The target was a bacterial stress-response A/B barrel domain-containing protein.

Target sequence: MFIHNVFFWLKEKDNEEAKQALLAGLKTLEGIESIQTVYIGTAAATRRPVIDATYDFAEILIFEDEAAHDIYQVHELHKKFVETCSHLWEKVLIYDVEA

Starting antibody Fv, numbered sequentially along each chain: VH: QVQLVQSGAEVKKPGSSVKVSCKASGGSSGDPLISWVRQAPGQGLEWMGWIYYGMGLENYAQKFQGRVIITADESSNTAYMELNSLKSEDTAVYYCAKEVYELIYDADGSRIESSIIWGQGTMVTVSS VL: DIVLTQTPLSLPVSLGDQASISCRSSQSFLLNNGNSDVHWYLQKPGQSPKLLIYKTSIRLSGVPDRFSGSGSGTDFTLKISRVEAEDLGVYFCSQEYRGQSQTFGAGTKLELK

Here is the predicted structure of the unmutated complex.
Amino acid sequence: MFIHNVFFWLKEKDNEEAKQALLAGLKTLEGIESIQTVYIGTAAATRRPVIDATYDFAEILIFEDEAAHDIYQVHELHKKFVETCSHLWEKVLIYDVEA
Amino acid sequence: QVQLVQSGAEVKKPGSSVKVSCKASGGSSGDPLISWVRQAPGQGLEWMGWIYYGMGLENYAQKFQGRVIITADESSNTAYMELNSLKSEDTAVYYCAKEVYELIYDADGSRIESSIIWGQGTMVTVSS
Amino acid sequence: DIVLTQTPLSLPVSLGDQASISCRSSQSFLLNNGNSDVHWYLQKPGQSPKLLIYKTSIRLSGVPDRFSGSGSGTDFTLKISRVEAEDLGVYFCSQEYRGQSQTFGAGTKLELK
């Protein structure tokens, strides 16, 4: 099982239009067939020194294996998402996990 | 608040076509996917198809394959459903539906709330 | 194609009764492994359907807490703990496989005895 965890920091954190645009973009990725499970969310309310709650959106993608993840990475929907939404964020952080 | 506003009722003859519009108003909102569903009088709900407008992706229920065309105009936030070769059994209310998202801010931070909104429906009557 | 079987098709009640409506899918939507999404709607005469329960168990804002949804795999249930007059109408379950297809149950008419 390959788990692709993506965290987004927006350039304009108080811009509701930008938030809606990124959220809409993230939702289109759910149509990619090689994805096993999708979660899209915001930082939870938990606070401890070791918790980074500074991101604006998270996307958690579960794949059967790395090959399925590679299909996602080159998919036309993923390319369209990056093309239309990449100007919205200042930072992206990814944690890929093999389980 | 986002609303879906559909075109008005239509009366059609068998063998003709109908094109129903569905405009999203109240700003930019959520998923670009629009679904079409119909309901014959006294009957249940029947999914017809969907479109991701702006992406050139659509899918149709097998029952309607070859008779239904779903399109969208991204610039006007309007989707269209066209049903060809109408028969009397196509008499129904036709609905569009769309998922919407709202960011909710409270003492616990923020969260995403999702909903599905429906247009008011468009009655299409097929009779000679 | 996927079939949703709703039972019962008619559910006569007295106000204050508990009500339970079942929705069974002809197959599990596990193509996205663990993503079985069933929604519940109420439709009143002359109105479009109104969403009550999103993704099996999530009650929308403004929906009374007497409504609850549960289930997994192929079996899903909507419960109303105490039926009120405003709850009368036709209930539909819907199963959506995002980006692919959608289907609806035949409906359950909740009506006074």

All structures and binding effects described here came from computation, not measurement.

The first variant made the swap heavy Gly56Arg in CDR-H2, where the glycine had no steady target contact. It was predicted to boost binding greatly and became the parent. The arginine only grazed target Lys80, but the pose shifted, bringing heavy Met55 onto target Phe81 and heavy Tyr101 onto target Gln20. The benefit probably came from this resettling.

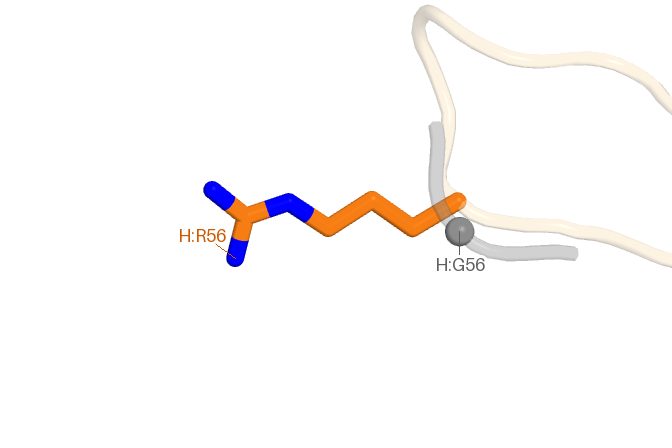
Heavy Gly56Arg, with the old binder laid onto the new pose and no target residue near enough to draw; close-ups show old side chains gray, new ones orange and target residues blue. Only one of the repeated predictions is pictured each time, with dashes for its possible hydrogen bonds; the text goes by what most predictions agree on, which may be fewer bonds.

Heavy Asp31Val replaced a CDR-H1 residue without steady contacts, and heavy Gly54Thr one that brushed target Thr84. The pair was predicted to be helpful and was kept. Neither site gained a contact, though the backbone of heavy Arg56 now hydrogen-bonded to target Lys80 and light Leu31 met target Ile35. Both new side chains are β-branched and may have steadied their loops.

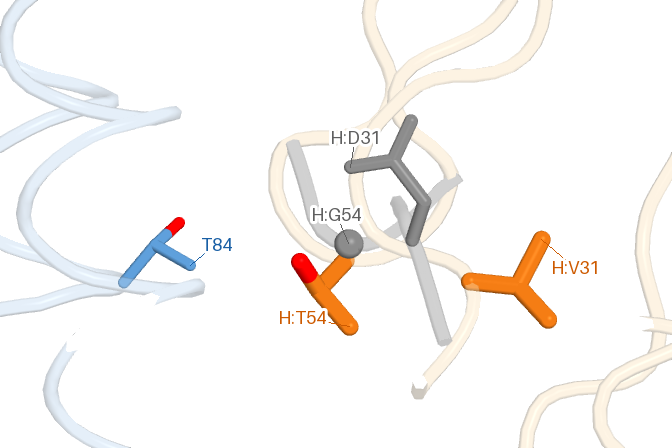
Heavy Gly54Thr and Asp31Val, with target Thr84.

In CDR-H3, heavy Tyr101Phe was combined with heavy Arg111Asn. The tyrosine lay against target Gln20, Leu23 and Ala24, its backbone hydrogen-bonded to Gln20, while the arginine skimmed target Thr42. The prediction was for diminished binding. Both replacements kept those contacts, leaving the result locally unexplained, although the light chain lost contacts with target Ile35 and Val38.

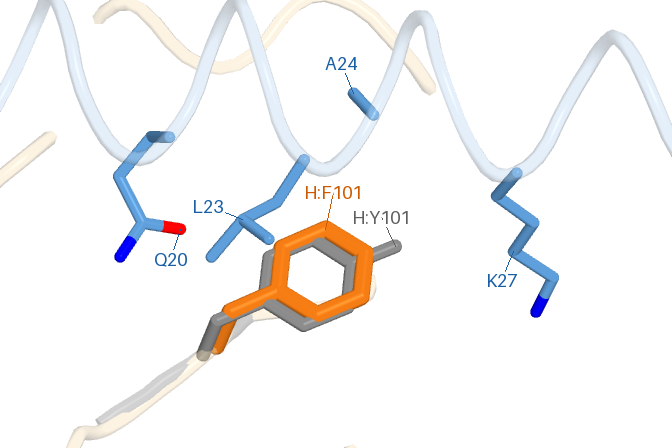
Heavy Tyr101Phe, with target Gln20, Leu23, Ala24 and Lys27.

The next variant joined heavy Pro32Gly, Tyr52Leu and Asp108Gly. The proline touched target Ala24; the tyrosine covered target Ala24, Gly25 and Thr28 and hydrogen-bonded to the Ala21 backbone; the aspartate grazed target Ala45. Together the swaps were predicted to boost binding, giving a new parent. Heavy Leu52 retained only Ala24 and heavy Gly32 lost contact, but heavy Met55 reached target Gly25, and heavy Ser28 formed a backbone hydrogen bond with target Glu17. Smaller residues may have let the loops settle against this helix, though no swap could be credited alone.

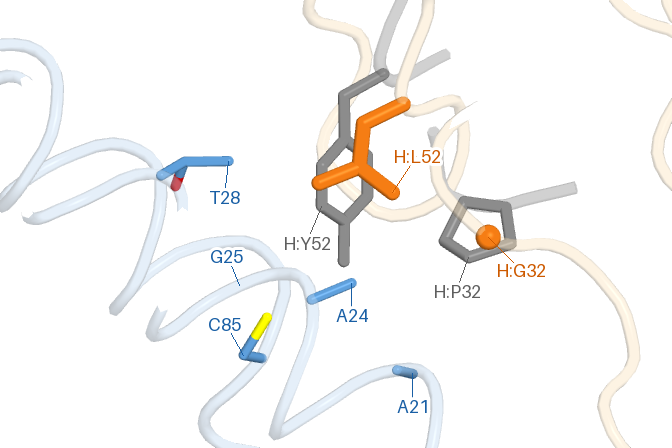
Heavy Tyr52Leu and Pro32Gly, with target Ala21, Ala24, Gly25 and Thr28.

Heavy Gly109Glu and Ser110Gly altered a glycine at the fringe of target Ala45 and a serine hydrogen-bonded to target Thr42. They were predicted to be harmless, with no gain, and the parent stayed. The glutamate remained peripheral and the serine's bonds disappeared, suggesting that they contributed little.

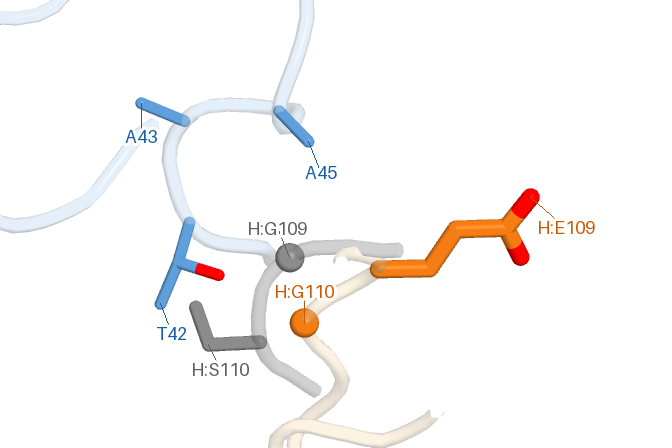
Heavy Ser110Gly and Gly109Glu, with target Thr42, Ala43 and Ala45.

Heavy Ser29Gln came with heavy Met55Glu. The serine rested on target Gln20, and the methionine nestled among target Gly25, Thr28, Lys80, Phe81 and Cys85. This variant was predicted to be very harmful. The glutamine kept its contact, but the glutamate managed only a backbone hydrogen bond to target Lys80 and contact with Thr84. A carboxylate is costly to bury and probably could not fill this largely nonpolar pocket.

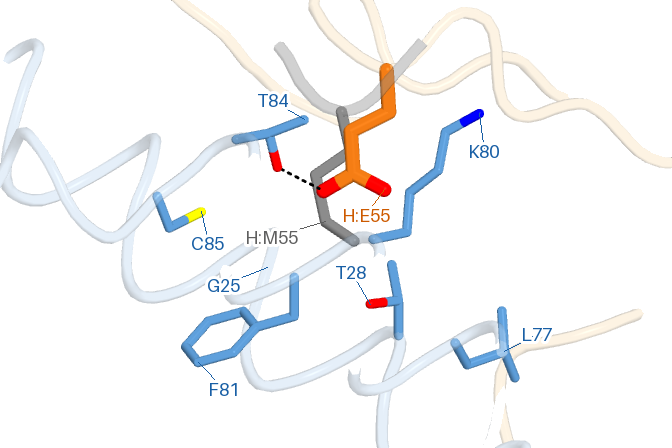
Heavy Met55Glu, with target Gly25, Thr28, Lys80, Phe81, Thr84 and Cys85.

Heavy Gly30Ser changed a residue that brushed target Glu17. Predicted binding held level, and the swap was not kept. The serine found no steady partner, and heavy Ser28 and Ser29 lost theirs, apparently at little cost.

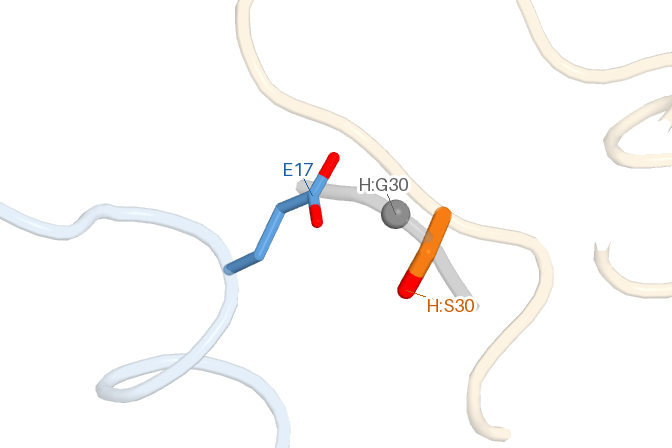
Heavy Gly30Ser, with target Glu17.

Heavy Ser29Lys and Met55Gln revisited the serine on target Gln20 and the pocket methionine, alongside light Leu31Val, whose leucine touched target Glu30, Ile35 and Val38. Binding was predicted to diminish sharply. The lysine barely reached target Glu17, and the valine kept only a backbone hydrogen bond to Val38. The glutamine hydrogen-bonded to target Thr28 and Thr84 but left Phe81 and Cys85. Even uncharged, a polar group seemed a poor substitute for methionine, although the other swaps may have shared the blame.

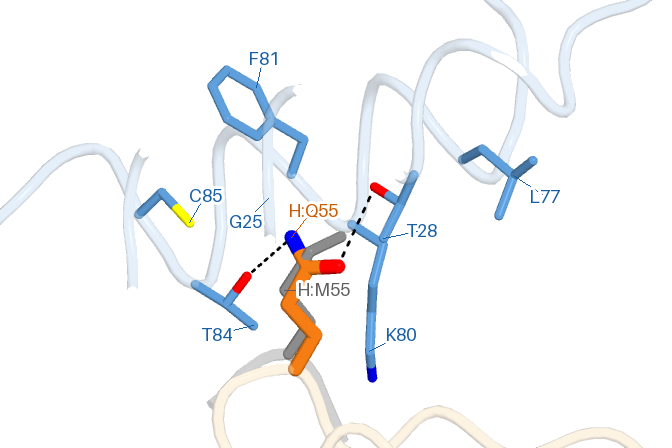
Heavy Met55Gln, with target Thr28, Phe81, Thr84 and Cys85.

Heavy Ser28Ile replaced the serine whose backbone bonded to target Glu17. It was predicted to be neutral and was set aside. The isoleucine leaned on target Glu16 while heavy Val31 met target Glu17 and Gln20, apparently an even trade.

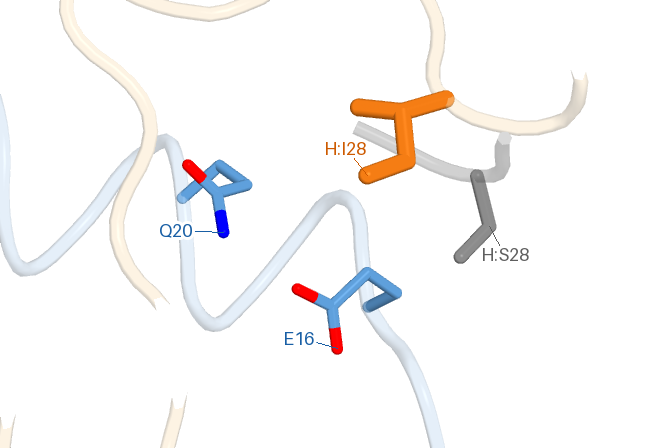
Heavy Ser28Ile, with target Glu16 and Gln20.

Heavy Leu52Pro and light Tyr97Val removed a leucine lying on target Ala24 and a CDR-L3 tyrosine hydrogen-bonded to target Glu33. The combination was predicted to be harmful. The proline touched target Thr28 instead, the valine made no steady contact, and heavy Met55 left target Gly25. Either a distorted CDR-H2 or the missing hydrogen bond could have been responsible.

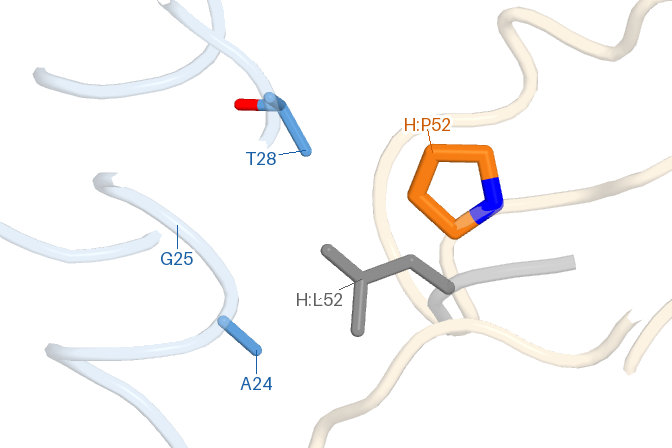
Heavy Leu52Pro, with target Ala24, Gly25 and Thr28.

Heavy Tyr101Phe returned with heavy Ser29Val; both old residues touched target Gln20, and the tyrosine also Leu23 and Ala24. Predicted binding scarcely changed, so the parent stood. The valine lost contact, while the phenylalanine preserved the tyrosine's contacts and added target Lys27. The hydroxyl thus looked dispensable, casting some suspicion on heavy Arg111Asn in the earlier pairing.

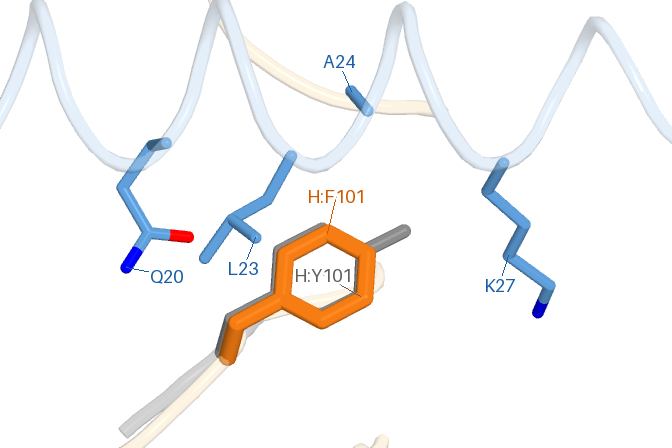
Heavy Tyr101Phe, with target Gln20, Leu23, Ala24 and Lys27.

Heavy Tyr101Leu and light Tyr97His exchanged the ring on the target's Gln20–Ala24 stretch and the donor to target Glu33. These swaps were predicted to diminish binding. The leucine kept the backbone bond but packed only against target Leu23, and the histidine had no steady partner. Plausibly, the helix favored a broad ring, Glu33 favored tyrosine's reach, or both.

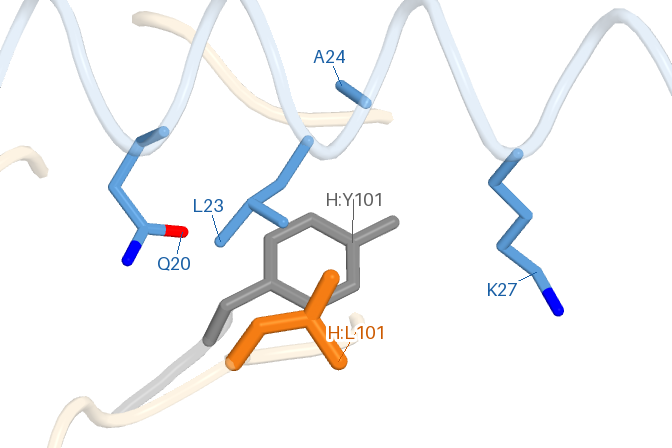
Heavy Tyr101Leu, with target Gln20, Leu23, Ala24 and Lys27.

Heavy Leu103Val and light Leu30Phe changed two marginal leucines, the first near target Lys19, Thr42 and Phe57, the second near target Gln36. The variant was predicted to be harmless but no improvement. The valine settled on Phe57 and the phenylalanine stayed marginal, while light Asn32 lost contacts with target Gln36 and Thr37, perhaps offsetting any gain.

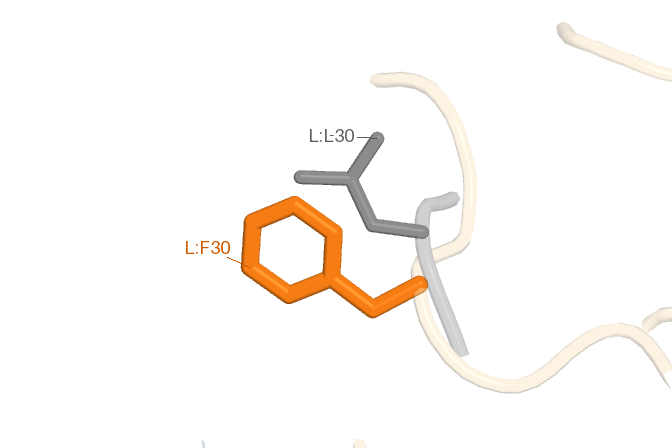
Light Leu30Phe, with no target residue near enough to draw.

Heavy Leu57Val shortened a side chain lying on target Leu77 and Lys80, and heavy Tyr105Lys replaced one without steady contacts. No real change in binding was predicted, and neither was retained. The valine held Lys80 alone and the lysine brushed target Thr42, so a smaller nonpolar residue seemed adequate at heavy 57.

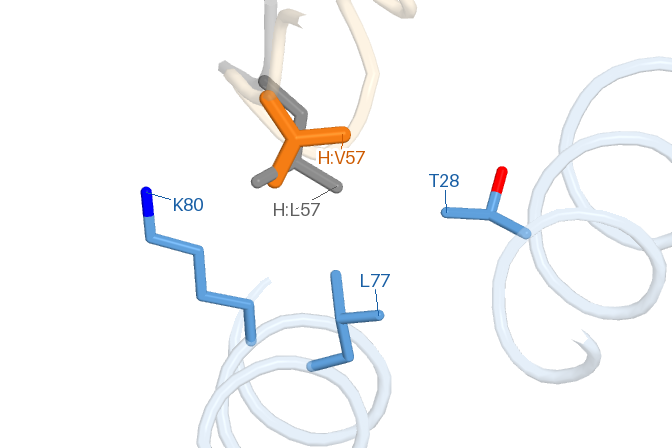
Heavy Leu57Val, with target Thr28, Leu77 and Lys80.

Heavy Gly109Arg replaced the glycine beside target Ala45. This was predicted to be neutral, leaving the parent in place. The arginine made no steady contact and probably faced solvent, which would explain why either charge was tolerated here.

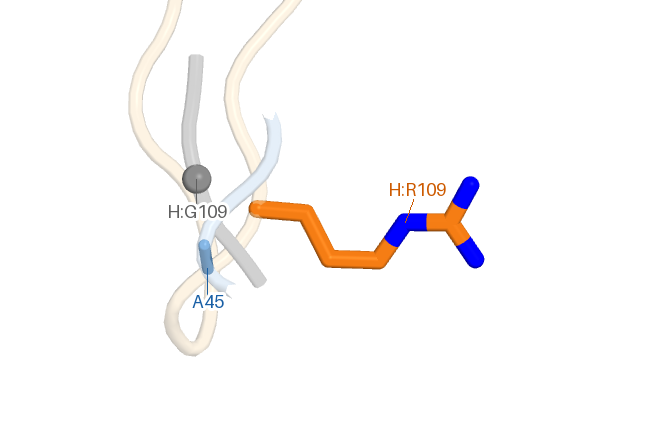
Heavy Gly109Arg, with target Ala45.

Heavy Leu57Arg, made alone, replaced the leucine spanning target Leu77 and Lys80. The swap was predicted to be harmful. The arginine kept Leu77 but lost Lys80. Since valine had also shed a contact without evident penalty, a positive charge near the lysine was the likelier problem.

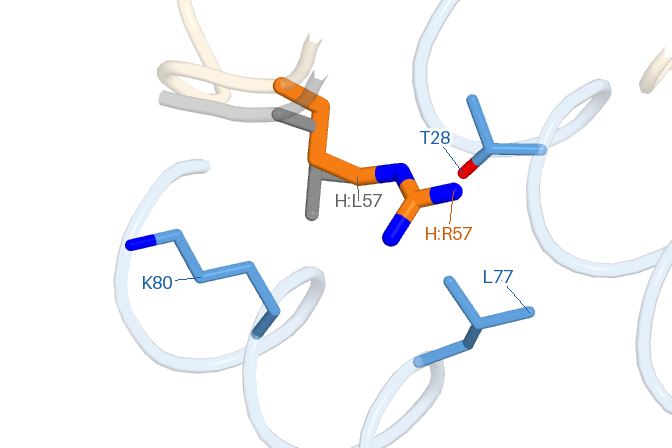
Heavy Leu57Arg, with target Thr28, Leu77 and Lys80.

Light Leu30Phe was then tried by itself, at the CDR-L1 leucine that skimmed target Gln36. Predicted binding stayed about the same, and the parent was retained. The ring added no contact, and neighboring backbone hydrogen bonding merely shifted from target Gln36 toward Val38.

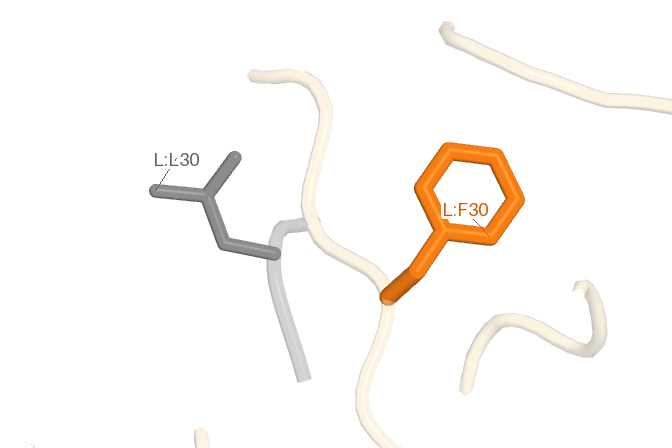
Light Leu30Phe, with no target residue close enough to appear.

Heavy Leu33Ile changed a CDR-H1 leucine with no steady target contact. It was predicted to boost binding and was kept. The isoleucine packed against target Ala24 and Lys27, and heavy Val31 met target Glu17 and Gln20. Moving the branch point nearer the backbone presumably fitted the same nonpolar bulk better to the helix.

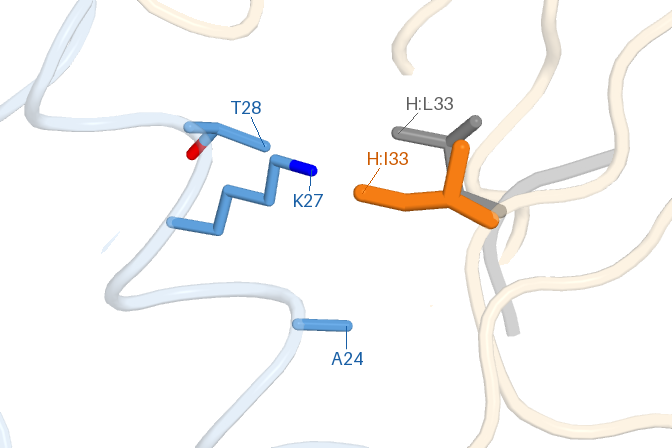
Heavy Leu33Ile, with target Ala24, Lys27 and Thr28.

This variant was the best overall, with a confidently modelled interface and far better predicted binding than the start. It carried heavy Asp31Val, Pro32Gly, Leu33Ile, Tyr52Leu, Gly54Thr, Gly56Arg and Asp108Gly.

Final sequence: VH: QVQLVQSGAEVKKPGSSVKVSCKASGGSSGVGIISWVRQAPGQGLEWMGWILYTMRLENYAQKFQGRVIITADESSNTAYMELNSLKSEDTAVYYCAKEVYELIYDAGGSRIESSIIWGQGTMVTVSS VL: DIVLTQTPLSLPVSLGDQASISCRSSQSFLLNNGNSDVHWYLQKPGQSPKLLIYKTSIRLSGVPDRFSGSGSGTDFTLKISRVEAEDLGVYFCSQEYRGQSQTFGAGTKLELK

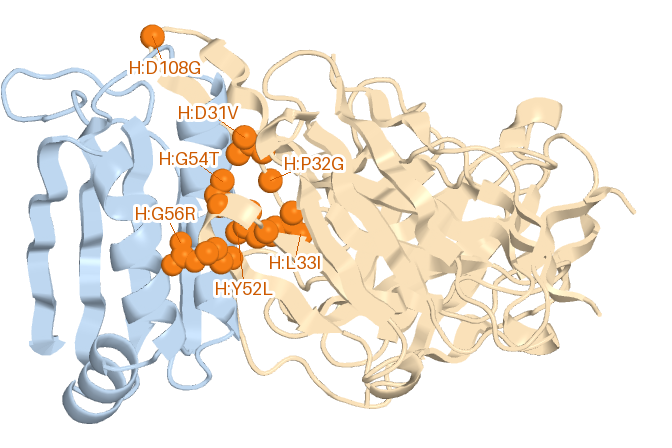
The final complex, with the target pale blue, the binder pale orange and side chains differing from the start as orange spheres.

The predictions favored close nonpolar packing along the target helix from Gln20 to Thr28, with isoleucine at heavy 33, an aromatic ring at heavy 101 and, less certainly, leucine at heavy 52. They favored methionine at heavy 55 against target Gly25, Phe81 and Cys85, flanked by a nonpolar heavy 57 and by heavy Arg56, which finally formed a salt bridge with target Glu83. Light Tyr97 appeared worth keeping for target Glu33. Other modelled anchors went untested: heavy Ile112 against target Leu23, Ile40 and Phe57, heavy Glu99 and light Glu96 pairing with target Lys27, and light Arg98 bonding to the target backbone from Glu30 to Ile35.

The predictions argued against arginine at heavy 57 and, from combined swaps only, against polar residues at heavy 55, proline at heavy 52 and leucine at heavy 101. Peripheral sites such as heavy 28, 30 and 109 and light 30 tolerated change but offered no predicted gain.